Scientist: This site on a DUF427 domain-containing protein from Hyphomicrobiales is largely loops, with tyrosine and proline rings lying among charged side chains. How does a nanobody cover the rings while accommodating the charges?

The target sequence is: MKTSGNPSPGFARNPGKSISVAPYEGTVTVRSGDRIIADSGRAKLLTEVPYPPVLYVPFGDIDFGALEKTSTSTHCPYKGDASYWSVKGGAKDAMWAYEAPFDEMAEIKDHGAFYPDRVTVETR

The starting nanobody is: EVQLLESGGGEVQPGGSLRLSCAASGFDSDLYIMSWYRQAPGKQREWVSEIDYDGITFYAESVKGRFTISRDNAKNTLYLQMSSLRAEDTAVYYCAKRLPGAVPGGLAHWGQGTLVTVKP

Colleague: All the structures and outcomes here are predicted, and none is measured. Numbering is sequential along each chain, with no antibody scheme. Initially, the binder's CDR1 and CDR3 meet target Tyr51, its CDR2 reaches the Arg13 and Pro77 regions, and its framework covers Thr74 and His75. Each mutant is compared with the template, the best design so far.

Scientist: What does T57E do in CDR2?

Colleague: Binder Thr57 hydrogen-bonds to target Arg13 through its own backbone. The calculation has no real preference, so threonine stays. Glu57 keeps that bond, which probably depends little on the side chain.

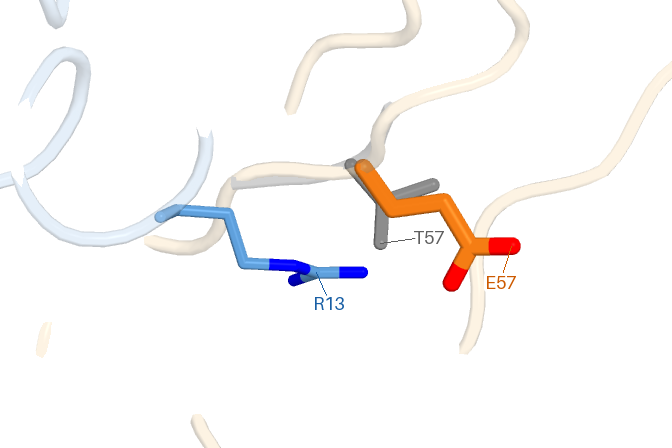
T57E beside target Arg13, with the old side chain gray, the new one orange and the target blue. Here and below, any dashes link polar atoms that lie close in one sampled model; the text goes by what most predictions agree on, which may be fewer bonds.

Scientist: And I33S, where the CDR1 isoleucine rests against target Tyr51?

Colleague: That is favored by the calculation and becomes the template. Ser33 only grazes Tyr51, but the pose shifts, bringing binder Ile56, Val103 and Pro104 against target Arg13, Tyr115 and Val54, respectively. A smaller residue may allow this resettling.

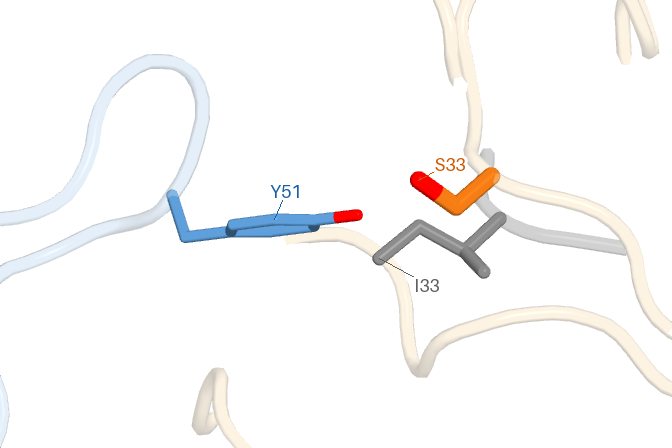
I33S beside target Tyr51.

Scientist: In CDR3, Arg98 touches target Tyr51 and lies near the like charge of Lys79. How does R98I fare?

Colleague: It comes out about level, and arginine remains. Ile98 skims target Thr74 in a shifted pose that trades some CDR3 contacts for others. Any relief from repulsion may be offset by lost packing.

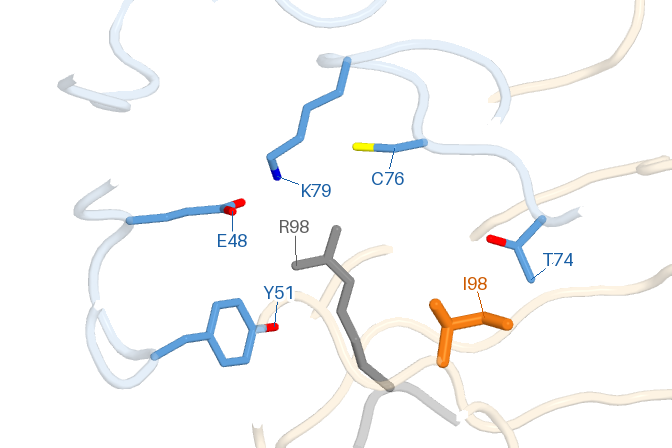
R98I among target Glu48, Tyr51, Thr74, Cys76 and Lys79.

Scientist: CDR2's Phe58 sits against target Gly10, Arg13, Pro77 and Tyr78. What about F58I?

Colleague: The calculation disfavors it. Ile58 reaches the same residues, but the binder moves and CDR3 loses contact with target Val54 and Tyr115. A branched side chain may seat differently from a flat ring.

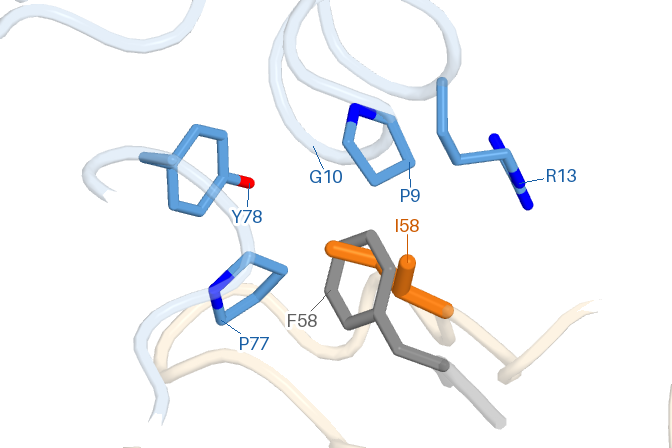
F58I with target Gly10, Arg13, Pro77 and Tyr78.

Scientist: And F58Y, at that same patch?

Colleague: This replacement is also disfavored. Tyr58 keeps those neighbors and adds a hydrogen bond to target Tyr78, yet the pose shifts and the Val54 and Tyr115 contacts again disappear. Accommodating the hydroxyl perhaps costs more than its bond returns.

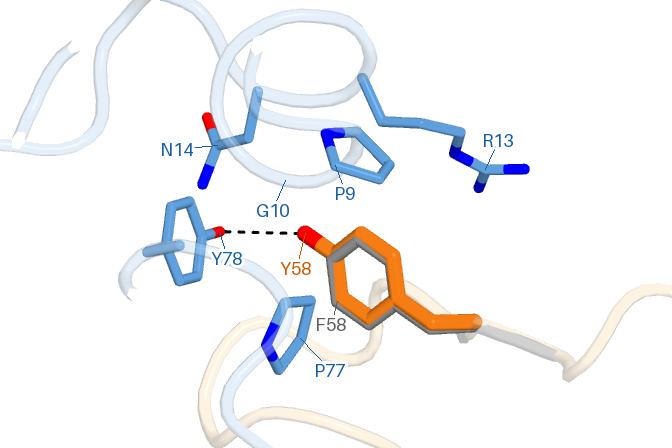
F58Y with target Gly10, Arg13, Asn14, Pro77 and Tyr78.

Scientist: In the template, CDR3's Leu107 leans on target Thr74. What happens with L107R?

Colleague: The calculation favors it, and it is carried forward. In a new pose, Arg107 lies along target Tyr115, Asp117 and Arg118, forming a salt bridge with Asp117. Binder Asp54 also gains a hydrogen bond to target Asn14. Arginine's reach and charge pairing plausibly outweigh repulsion from Arg118.

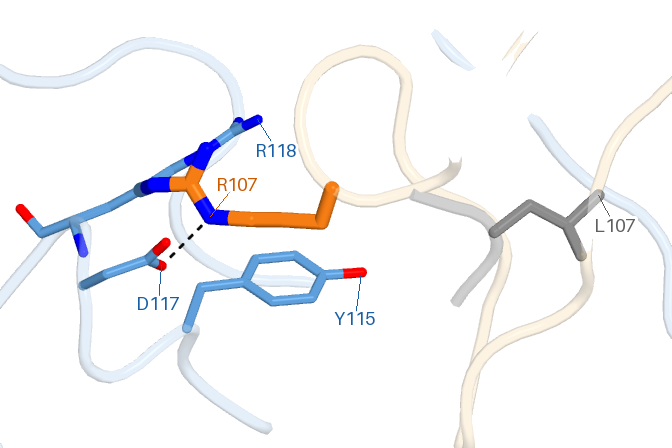
L107R near target Tyr115, Asp117 and Arg118, with the old binder overlaid on the new pose.

Scientist: How does R98V behave on this template?

Colleague: Binder Arg98 now touches target Cys76 and hydrogen-bonds to the backbone of His75. Valine is disfavored by the calculation. It makes no lasting target contact, probably because it is too short, and its side chain cannot donate a hydrogen bond.

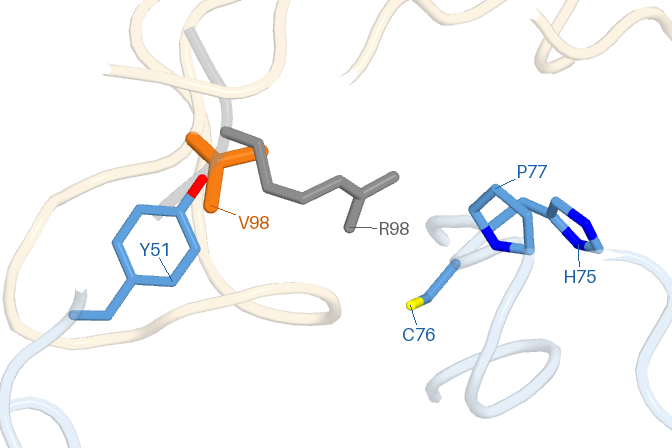
R98V near target Tyr51, His75, Cys76 and Pro77.

Scientist: What about F58N+R98Y, replacing both the ring beside target Arg13 and Pro77 and the arginine bonded to target His75?

Colleague: The pair is strongly disfavored. Asn58 retains only target Pro77, while Tyr98 just brushes Thr74 and His75 in an altered pose. Lost packing and lost hydrogen bonding could both contribute, but this mutant cannot apportion the blame.

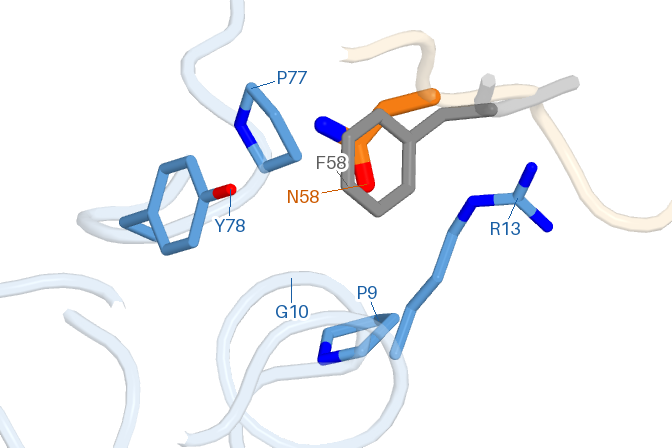
F58N with target Gly10, Arg13, Pro77 and Tyr78.

Scientist: And F58W alone, putting a larger ring on the patch that binder Phe58 covers?

Colleague: The calculation disfavors it heavily. Trp58 reaches target Pro9 but gives up Tyr78, and binder Asp54 loses its bond to target Asn14. Taken together, the replacements suggest that this patch suits phenylalanine's particular size and shape.

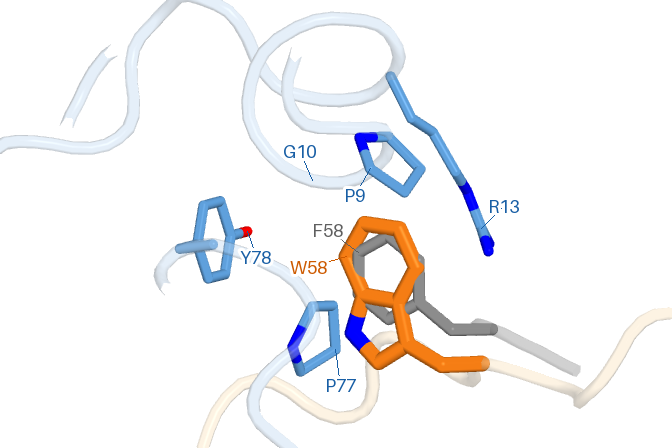
F58W with target Pro9, Gly10, Arg13, Pro77 and Tyr78.

Scientist: CDR3's Ala102 contacts target Trp96. Does A102H matter?

Colleague: It is neither favored nor disfavored, so alanine stays. His102 still meets Trp96, while contacts elsewhere with target Asn14 and Tyr115 drop away. There seems to be room for a ring, with no net reward.

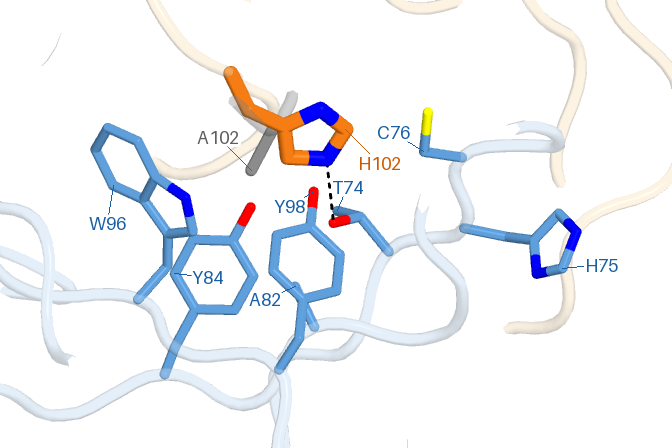
A102H near target Trp96, Tyr84 and His75.

Scientist: What does R98Q do, given that arginine's contacts with target His75 and Cys76?

Colleague: Glutamine is disfavored by the calculation. It preserves the bond to the His75 backbone but loses Cys76, and the shifted pose separates binder Pro100 from target Tyr51. The hydrogen bond alone appears insufficient in this template, so arginine's length or charge may matter.

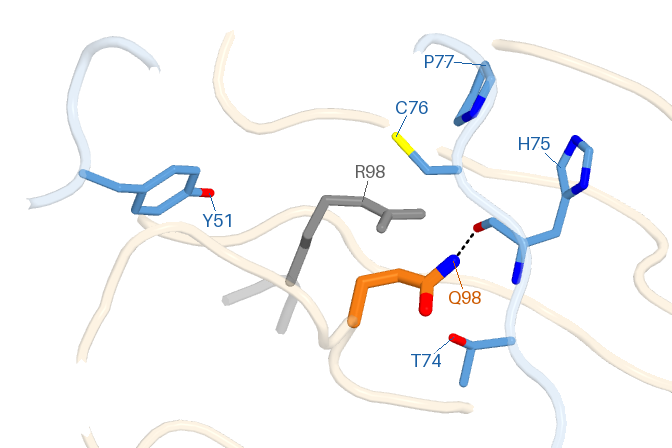
R98Q near target Tyr51, Thr74, His75, Cys76 and Pro77.

Scientist: Neither Asp28 in CDR1 nor Ala108 in CDR3 consistently touches the target. What comes of D28T+A108P?

Colleague: The calculation favors this mutant, and both replacements enter the template. Thr28 still has no stable partner, while Pro108 lightly meets target Tyr115 and Arg118. As the pose changes, binder Arg98 forms a salt bridge with target Glu48 and contacts Tyr51. Proline may restrain CDR3, or removing a negative charge may help, but neither effect is isolated.

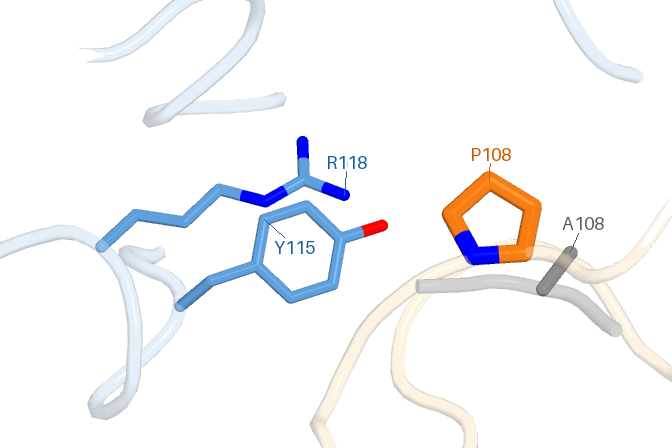
A108P beside target Tyr115 and Arg118.

Scientist: Binder Ser33 now hydrogen-bonds through its backbone to target Tyr51. What if S33I puts isoleucine back?

Colleague: This time isoleucine is favored, and it is kept. Ile33 itself hardly touches Tyr51, but the binder shifts so that its Leu31 lies against target Pro50 and Tyr51, with a backbone hydrogen bond to the latter. The Glu48 salt bridge is among the contacts lost. The preference at position 33 apparently depends on the rest of the binder.

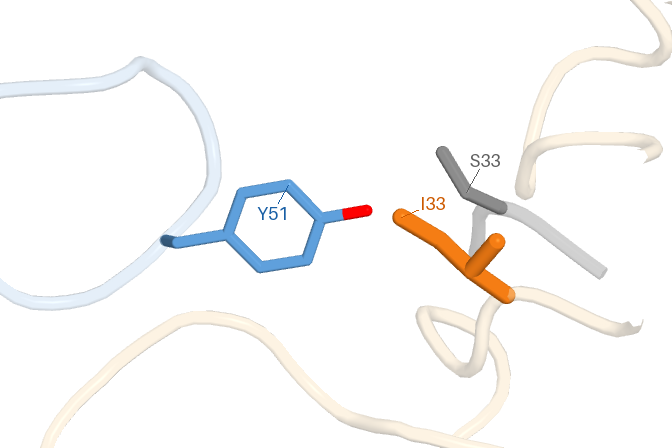
S33I beside target Tyr51.

Scientist: CDR3's Gly106 makes only glancing contact with target Tyr115. How about G106V?

Colleague: It is disfavored by a wide margin. Val106 makes similarly faint contact, so the contacts do not explain the result. The loop may need backbone angles that glycine adopts easily and valine does not.

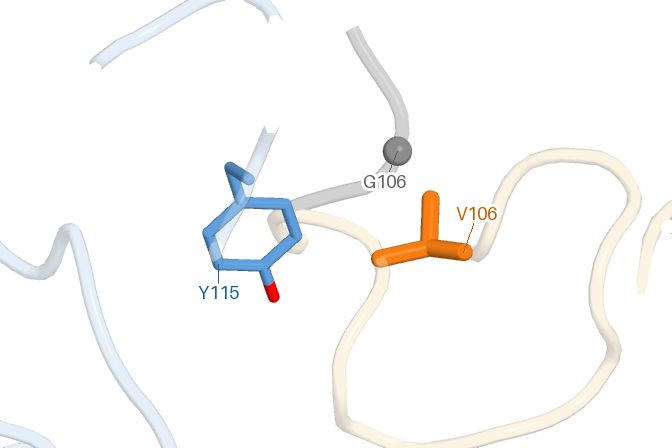
G106V beside target Tyr115.

Scientist: And I56Q, where the CDR2 isoleucine lies across target Arg13 and Asn14?

Colleague: The calculation rates them about equally, leaving the template unchanged. Gln56 exchanges that packing for a hydrogen bond to Asn14, seemingly an even trade on this polar surface.

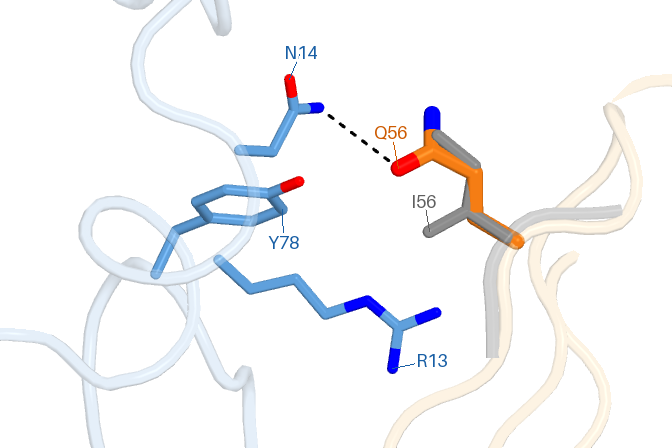
I56Q near target Arg13, Asn14 and Tyr78.

Scientist: CDR3's Pro100 rests on target Tyr51. What does P100A change?

Colleague: The calculation is essentially indifferent, and proline stays. Ala100 still meets Tyr51, suggesting that a small nonpolar group suffices. Binder Arg98 gains a bond to the target's His75 backbone, while binder Glu50 leaves target Pro77.

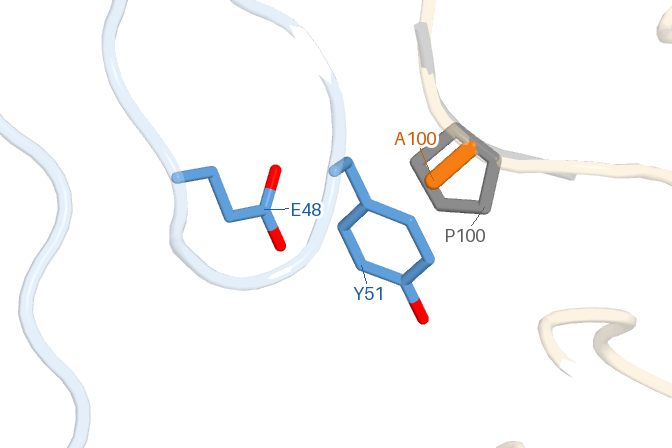
P100A near target Glu48 and Tyr51.

Scientist: What about I33F, given how lightly binder Ile33 touches target Tyr51?

Colleague: Phenylalanine is disfavored by the calculation. It also just grazes Tyr51, and binder Arg98 gains contact with target Cys76, so the contacts offer no clear cause. The ring may be awkward to fit among the binder's own loops.

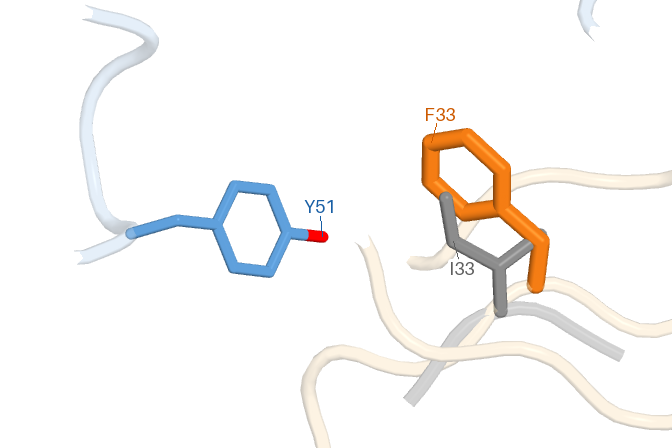
I33F beside target Tyr51.

Scientist: Which design ranks highest overall?

Colleague: The one carrying D28T+L107R+A108P, with position 33 back at isoleucine. The calculation strongly favors it over the start, and its interface is predicted with confidence.

Its sequence is: EVQLLESGGGEVQPGGSLRLSCAASGFTSDLYIMSWYRQAPGKQREWVSEIDYDGITFYAESVKGRFTISRDNAKNTLYLQMSSLRAEDTAVYYCAKRLPGAVPGGRPHWGQGTLVTVKP

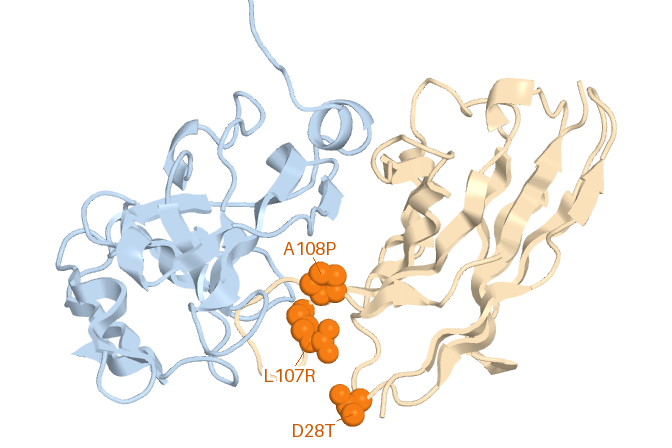
The final complex, with the target pale blue, the binder pale orange and the side chains that differ from the start as orange spheres.

Scientist: So what does this target want from a binder?

Colleague: The predictions favor broad coverage of its rings, supported by hydrogen bonds involving backbone. In CDR2, they favor phenylalanine at 58 against target Gly10, Arg13, Pro77 and Tyr78. Binder Leu31, Leu99 and Pro100 surround target Tyr51, while framework Tyr37, Trp47 and Trp110 cover target Thr74 and His75.

In CDR3, they favor glycine at 106 and arginine at 107. That arginine ends up along target Tyr115 and Arg118 without its earlier salt bridge, so its reach may count as much as its charge. Once it is present, arginine is also preferred at 98. Binder Pro108, finally against target Thr74 and Tyr84, is supported only together with Thr28.

The binder has latitude for glutamine at 56, glutamate at 57, alanine at 100 or histidine at 102, and the choice between serine and isoleucine at 33 depends on context. The predictions argue against phenylalanine at 33, valine at 106, valine or glutamine at 98 alongside Arg107, and smaller, larger or more polar substitutes for Phe58.